Mutating an antibody Fv against a type II secretion protein E domain

This site posed a mixed chemical problem. Prolines and small aliphatic side chains offered nonpolar surface to cover, but beside them lay charged residues and exposed backbone, which need polar partners if they lose their water. The target was a bacterial type II secretion system protein E domain-containing protein, possibly just one domain of it. All structures and effects on binding described here came from computational prediction, and none from experiment.

Target sequence: MGIEGFLVSSSLIGVLAQRLVRVICPKCKEPYAPPQELVDKVPFLADTVTYYGTGCDECRGTGYRGRTGIFELMVITDEIRRLVLERASSDKIRQEAVAGGMQILRESGMQKVKEGDTTIEEVLRVTQEGA

Starting Fv: VH: EVQLQQSGPELVKPGASVKMSCKASGYTFTRFFLHWVKQKPGQGLEWIGYIFAFNNETKYNEKFKGKATLTSDKSSSTAYMELSSLTSEDSAVYYCARTGKLEYWGQGTLVTVSA VL: DIVMTQSPATLSVTPGDRVSLSCRASQSVEYKLHWYRQKSHESPRLLIKYASDLQSGIPSRFSGSGSGSDFTLSINSVEPEDVGVYYCQNDYGLLLTFGSGTKLEIK

Structure prediction before any mutation:
Amino acid sequence: MGIEGFLVSSSLIGVLAQRLVRVICPKCKEPYAPPQELVDKVPFLADTVTYYGTGCDECRGTGYRGRTGIFELMVITDEIRRLVLERASSDKIRQEAVAGGMQILRESGMQKVKEGDTTIEEVLRVTQEGA
Amino acid sequence: EVQLQQSGPELVKPGASVKMSCKASGYTFTRFFLHWVKQKPGQGLEWIGYIFAFNNETKYNEKFKGKATLTSDKSSSTAYMELSSLTSEDSAVYYCARTGKLEYWGQGTLVTVSA
Amino acid sequence: DIVMTQSPATLSVTPGDRVSLSCRASQSVEYKLHWYRQKSHESPRLLIKYASDLQSGIPSRFSGSGSGSDFTLSINSVEPEDVGVYYCQNDYGLLLTFGSGTKLEIK
């Protein structure tokens, strides 16, 4: 079902998924612990200070200014192409891409959280695994 | 509403220790940094340090390393500061305050060191 | 450590005067600069956050400006209730430093 509509072409070199998350306002950015519920779901944040925007005139009280992309790029390798031609499940194709070094969308987002660029809430909102 | 309620005044002898408290309410205690500030009578404000109850991280102004010890109790939402080896130079009002822009302040704890 | 230098140390004024208080940081603190007023026997009260943002409940005669290392608190028409000591403070890098204060008096 899902891959019958997939473009199968020798010229296809990659598939990019992108989501936009709001950037924490640099003027009012402050450190803050994640809620325990989120730590339970994302254990590597247990010892990570995260950030939020407290709200200021620059961000009109929202705590966010601007947006940035989080990404997942699947390079179409010979193995990925073979799995598509075999009509392998989306999960199996995804597993092969991850084994080949693809960073999944949520991991890309959590890296930006660790860097203080965005919030956990923004990443969970756009990756459809909300708290 | 956010409130920081500090323990009452202390009269202590030189060489002793004192432990004061700052009880937080109106917010999730573990999610924010709590700062301590000293003010001697008629003088300015001095930052002592912070405690972050989430992971028990503390940081101290170099002037107060060895003088002040910051701890917290997550279950009671209370931060503590202990001052050791008291001298007359430690006679001051001590405040707790939340976050880097000190938006919420406790009412202060007066410590008087007197023989 | 960042050193905060406030000037003047004392400012004696007549009600209605426009005044400016200076705060200089020894290195850039970006916008992480906040202003407080402390009246006699009270806790400090936040007036201006992030260099220029007026805290809720503070009269509009107060304003802040500057960024980086040079900051100014202005009062466009001093009132008798404005007597007190004014402190600037930075929290750059989660380390807090206060200026020595400017005492505002009424002649």

HC and LC denote the antibody's heavy and light chains, and numbering is sequential along each chain. Each variant was made from the best design so far, called the template.

The first variant combined HC Thr30Trp, Phe32Trp, Phe54Met and Gly100Arg. HC Thr30 and Gly100 had grazed target Ala33 and Glu30, respectively, HC Phe32 had rested on target Tyr52, and HC Phe54 had covered target Ala33, Pro34, Val39 and Ala46. The set was expected to weaken the complex and was dropped. No reliable pose emerged; three enlarged side chains may have crowded the interface.

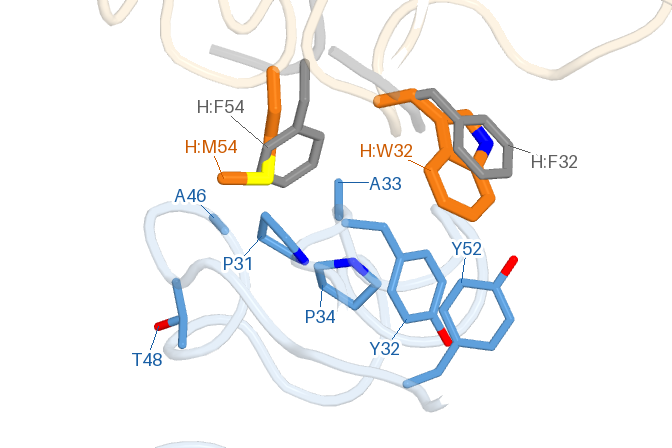
HC Phe54Met and Phe32Trp near target Ala33, Pro34 and Tyr52, with old side chains gray, new ones orange and target residues blue. Each close-up shows one of several predicted models, with close polar atoms joined by dashes; some don't hold up in repeat predictions, and the text doesn't count them.

LC Tyr31Gln and Asp53Gln changed two partners of target Lys27, a ring lying against it and a carboxylate forming a salt bridge. The aspartate had also touched target Cys56 and Asp57. Relative to the template, the predicted interaction was far weaker. The Fv could not be placed confidently, perhaps because both contacts to the lysine were disturbed together.

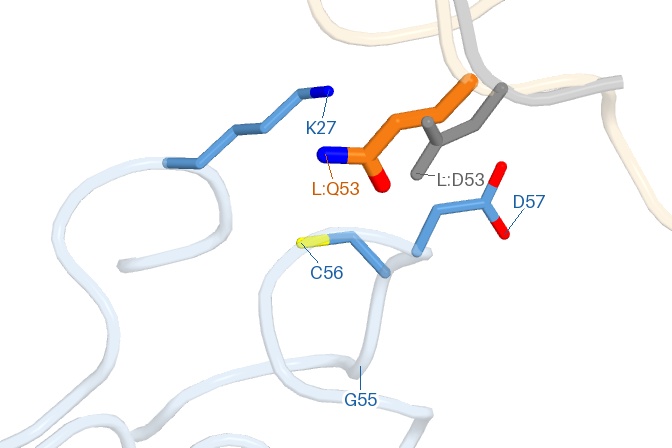
LC Asp53Gln, overlaid on the template's pose, near target Lys27, Cys56 and Asp57.

HC Phe54Gly removed the ring from the nonpolar patch around target Pro34, while LC Leu94Arg replaced a contact with target Pro31. The pair likely disfavored complex formation, and strongly. The pose was uncertain, but stripping one hydrophobic contact and putting a charge into another could both be costly.

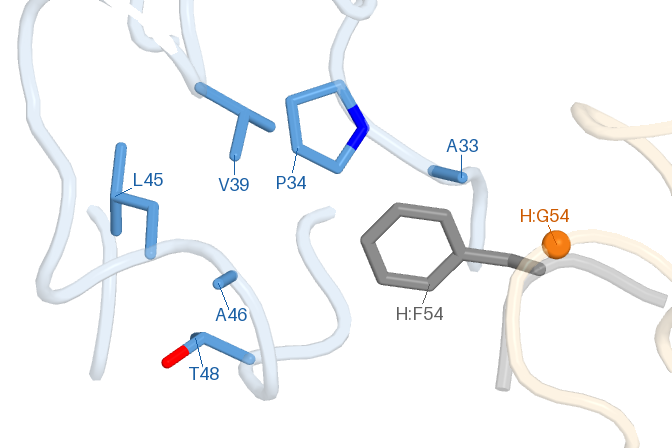
HC Phe54Gly, overlaid on the template's pose, near target Pro34, Val39 and Ala46.

HC Phe54Leu, on the same patch, came with LC Tyr31Lys, Lys32Leu and Asp53Gly. LC Tyr31 and Asp53 had engaged target Lys27, and LC Lys32 had hydrogen-bonded to the backbone of target Lys29. This variant performed far worse than the template in the prediction. With no dependable pose, the loss could not be traced to any one mutation.

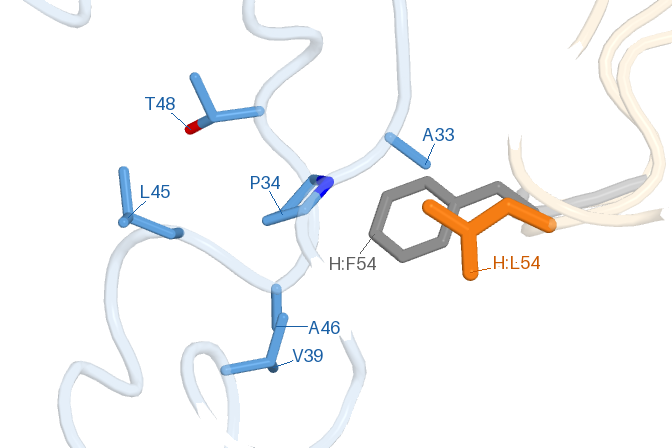
HC Phe54Leu, overlaid on the template's pose, near target Ala33, Pro34 and Val39.

HC Phe33Tyr added a hydroxyl to a ring resting on target Pro31. It was expected to strengthen the complex, and the variant became the template. The ring stayed on the proline. Elsewhere, HC Arg31 gained a salt bridge to target Glu121 and HC Lys101 reached target Thr54, while HC Phe52 left target Val49. The hydroxyl had no evident partner, so the benefit may have come from a small change in seating.

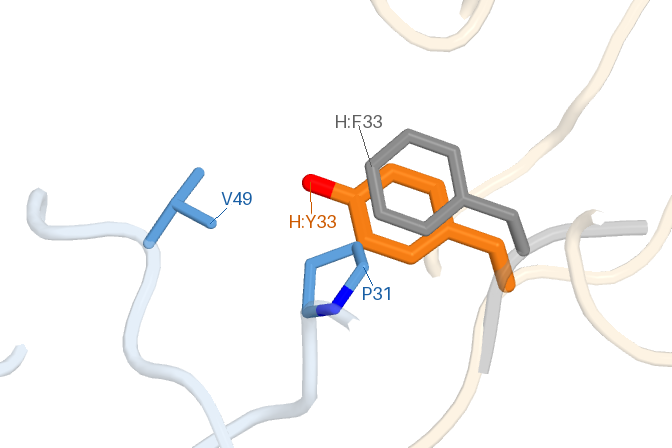
HC Phe33Tyr beside target Pro31 and Val49.

Next came HC Thr99Ser and Lys101His with LC Tyr50Asp and Asp53Thr. HC Thr99 had brushed target Glu30, and HC Lys101 had touched target Thr54. LC Tyr50 had covered target Lys27 and Cys28 and hydrogen-bonded to Glu30 and Thr54, while LC Asp53 had paired with target Lys27 close to the acidic Asp57. Relative to the template, the modelled interaction was stronger, and all four were kept.

HC His101 now hydrogen-bonded to target Glu30, and the LC framework residue Lys49 bonded to target Thr54 and the Gly55 backbone. LC Thr53 kept a hydrogen bond to the target Asp57 backbone without the like charge. Together these gains apparently outweighed the lost tyrosine hydrogen bonds, the lost salt bridges to target Lys27 and Glu121, and the placement of LC Asp50 near target Glu30.

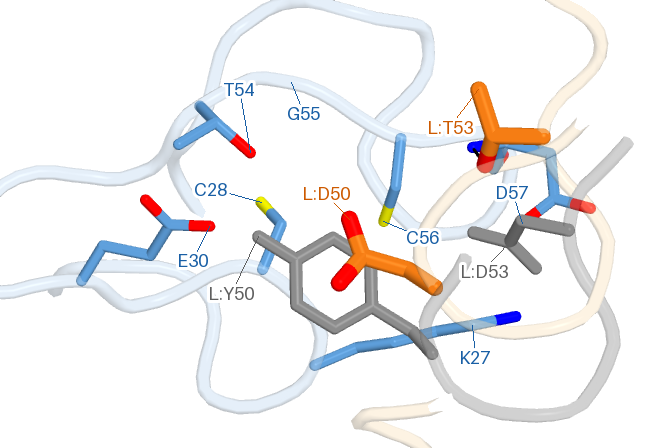
LC Tyr50Asp and Asp53Thr near target Lys27, Glu30, Thr54 and Asp57.

HC Phe54Tyr put a hydroxyl on the ring covering target Ala33, Pro34, Val39 and Ala46. It likely disfavored complex formation and was not kept. The tyrosine hydrogen-bonded to the target Leu45 backbone but lost Ala46, suggesting that the bond did not repay the costs of desolvation and lost packing.

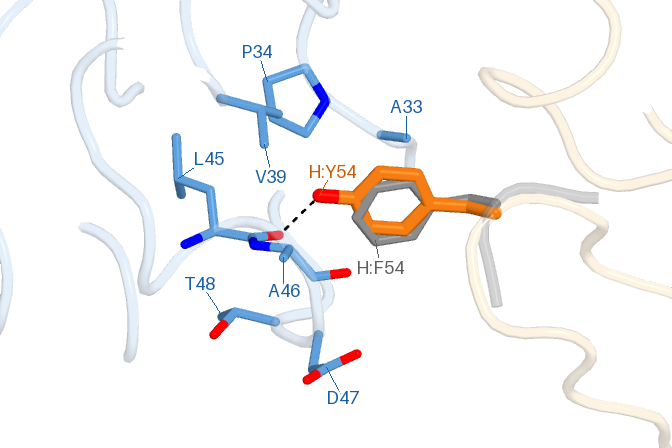
HC Phe54Tyr among target Pro34, Val39, Leu45 and Ala46.

LC Tyr31Arg and Lys49His replaced the ring against target Lys27 and the amine bonded to target Thr54 and Gly55. This variant was computed to perform far worse than the template. It had no well-defined pose. Arginine might repel the target lysine, and histidine might fall short of the hydrogen-bond partners.

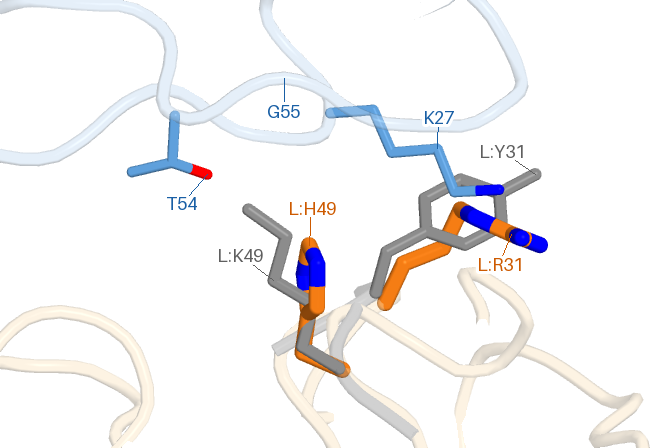
LC Lys49His and Tyr31Arg, overlaid on the template's pose, near target Lys27, Thr54 and Gly55.

HC Tyr33Phe and LC Tyr31Phe took the hydroxyls off the rings touching target Pro31 and Lys27, respectively. The pair was expected to weaken the complex. Both rings kept their partners, so the contacts did not explain the loss, though undoing the earlier gain at HC position 33 was a plausible cause.

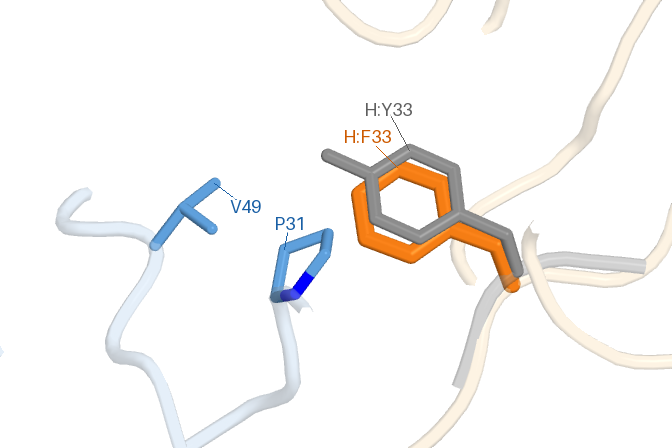
HC Tyr33Phe beside target Pro31 and Val49.

HC Phe32Trp enlarged a ring then touching target Tyr32 and Tyr52. With it, LC Lys49Ser, Thr53Leu and Leu94Ala altered contacts to the target's Thr54 to Asp57 loop and to Pro31. Relative to the template, the predicted interaction was far weaker. No trustworthy pose remained, and shortening LC Lys49 and Leu94 may have cost both polar and nonpolar contacts.

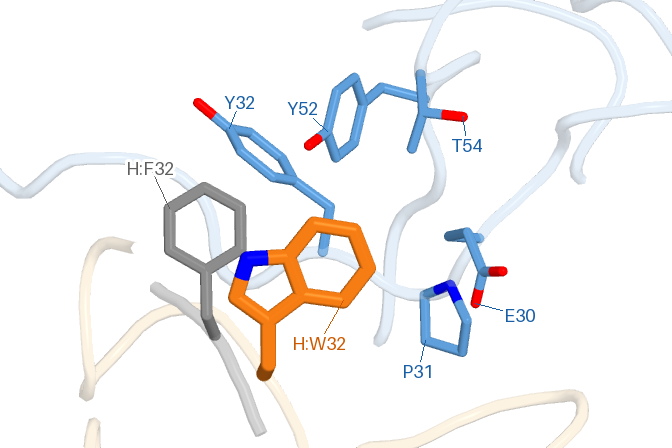
HC Phe32Trp near target Pro31, Tyr32 and Tyr52.

HC Asn55Asp and His101Asn changed a residue with no steady target contact and the histidine engaging target Glu30 and Thr54. Together they likely disfavored complex formation by a wide margin. The pose was unresolved, and either the added charge or the lost imidazole could have contributed.

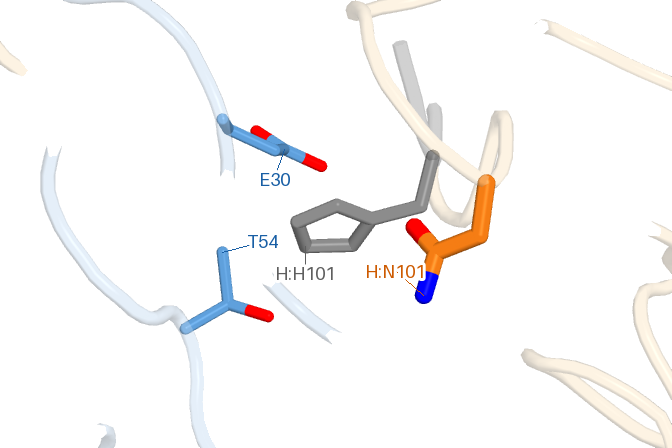
HC His101Asn, from the double mutant, near target Glu30 and Thr54.

HC His101Asn was then made alone, again replacing the hydrogen-bond partner of target Glu30. In the prediction it performed worse than the template. Asparagine lost that bond and only skimmed target Thr54, which argued that the imidazole's reach mattered. The steeper fall of the double mutant suggested that HC Asn55Asp had added its own cost.

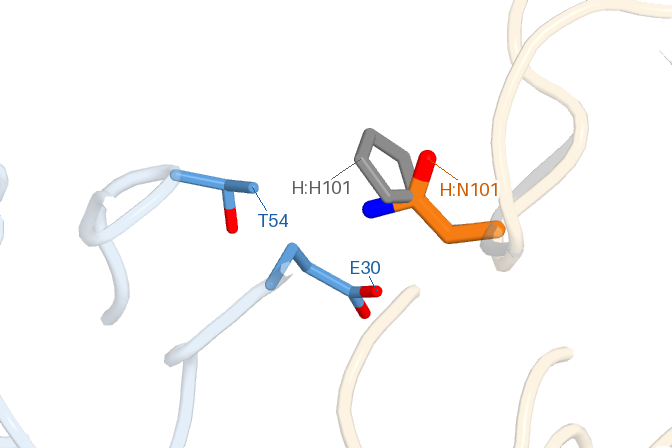
HC His101Asn alone, near target Glu30 and Thr54.

HC Thr30Tyr, Phe32Leu, Tyr33Trp and Phe54Glu recast the residues lying along target Pro31 to Pro34. The set was expected to weaken the complex greatly. There was no reliable pose to inspect, although a carboxylate on the nonpolar patch was one likely liability.

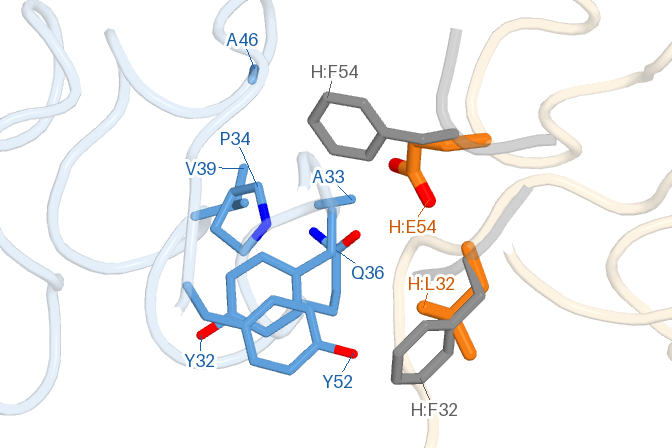
HC Phe54Glu and Phe32Leu, overlaid on the template's pose, near target Tyr32, Pro34, Val39 and Tyr52.

HC Gly100Phe and Glu103Asp changed a glycine that scarcely reached target Glu30 and an acid with no persistent contact. Relative to the template, the computed interaction was stronger, and both were carried forward. HC Phe100 lay against target Glu30 and Pro31, while LC Lys49 lost its bond to the target Thr54 backbone. HC Asp103 still had no steady partner, so the ring may have helped by filling unused space, but neither mutation was tested alone.

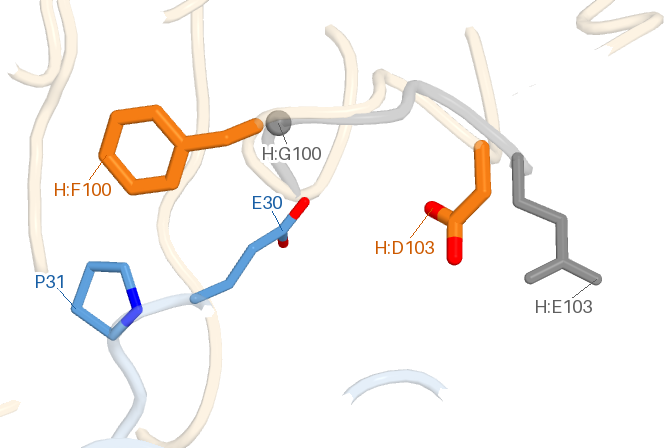
HC Gly100Phe and Glu103Asp with target Glu30 and Pro31.

HC Tyr33Asp exchanged the ring on target Pro31 for a short acid. It likely disfavored complex formation severely. The Fv lost its defined pose, probably because aspartate could not cover the proline and brought charge to a nonpolar contact.

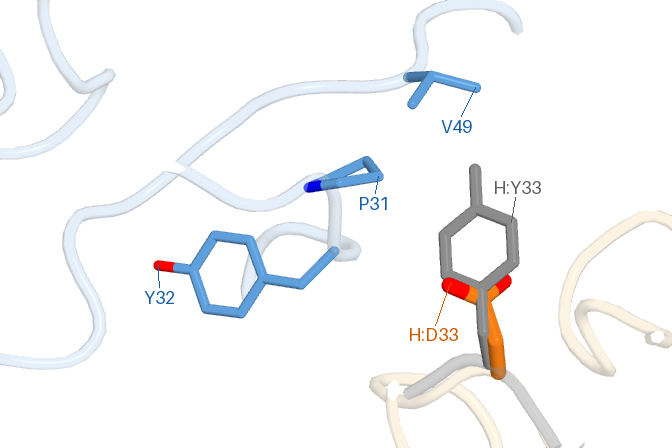
HC Tyr33Asp, overlaid on the template's pose, near target Pro31, Tyr32 and Val49.

HC Phe52Leu trimmed a residue touching target Tyr32 and Ala33, and LC Tyr31Phe again altered the ring on target Lys27. This variant was predicted to outperform the template and replaced it. HC Leu52 kept only target Ala33, and LC Phe31 stayed on the lysine. HC Phe54 spread onto target Gln36 and Leu45 and HC Phe32 regained target Tyr32, although LC Thr53 lost its backbone hydrogen bond. The smaller leucine may have let its neighbors settle closer, but the two mutations were not separated.

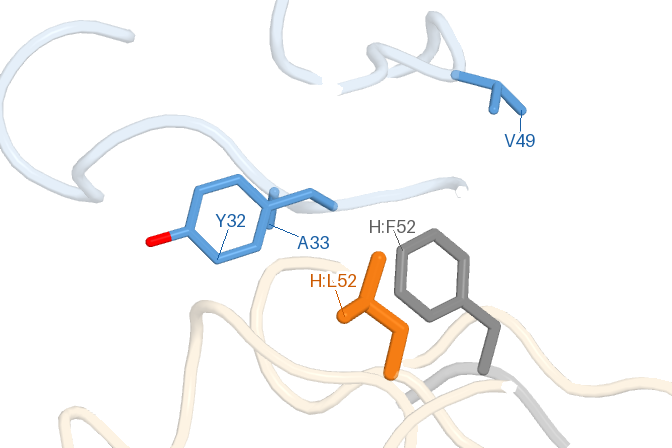
HC Phe52Leu near target Tyr32, Ala33 and Val49.

LC Ser52Glu and Gly93Asp replaced a serine hydrogen-bonded to target Lys27 and a glycine without a steady contact. The pair was expected to leave the complex about as stable, and the template stood. LC Glu52 formed a salt bridge with target Lys27 but approached Asp57, so attraction and repulsion may have cancelled. LC Asp93 found no lasting partner.

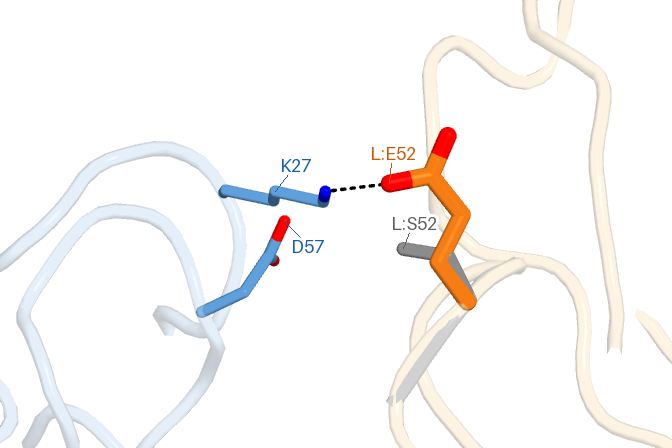
LC Ser52Glu with target Lys27 and Asp57.

The best design therefore carried HC Phe33Tyr, Phe52Leu, Thr99Ser, Gly100Phe, Lys101His and Glu103Asp, with LC Tyr31Phe, Tyr50Asp and Asp53Thr. Its predicted binding was far better than that of the starting Fv, and its interface was modelled with moderate confidence.

Final Fv: VH: EVQLQQSGPELVKPGASVKMSCKASGYTFTRFYLHWVKQKPGQGLEWIGYILAFNNETKYNEKFKGKATLTSDKSSSTAYMELSSLTSEDSAVYYCARSFHLDYWGQGTLVTVSA VL: DIVMTQSPATLSVTPGDRVSLSCRASQSVEFKLHWYRQKSHESPRLLIKDASTLQSGIPSRFSGSGSGSDFTLSINSVEPEDVGVYYCQNDYGLLLTFGSGTKLEIK

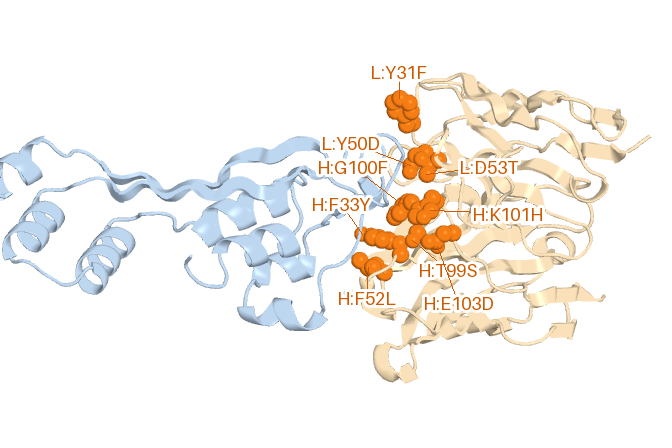
The final complex, with the target pale blue, the Fv pale orange and side chains that differ from the start as orange spheres.

For this target, the predictions favored rings over the prolines and well-placed hydrogen bonds beside them. Single mutations gave the firmest evidence, supporting tyrosine at HC 33 on target Pro31, phenylalanine at HC 54 on the patch around target Pro34, and histidine at HC 101 reaching target Glu30. Combined mutations supported, less directly, phenylalanine at HC 100, leucine at HC 52, an aromatic at LC 31 against target Lys27, and LC Lys49 with a neutral LC Thr53 along the target's Thr54 to Asp57 loop. The predictions disfavored an acid at HC 33 and probably HC 55, a hydroxyl on the HC 54 ring, and asparagine at HC 101. A new hydrogen bond or salt bridge was no assurance of a gain when it cost packing or brought like charges together.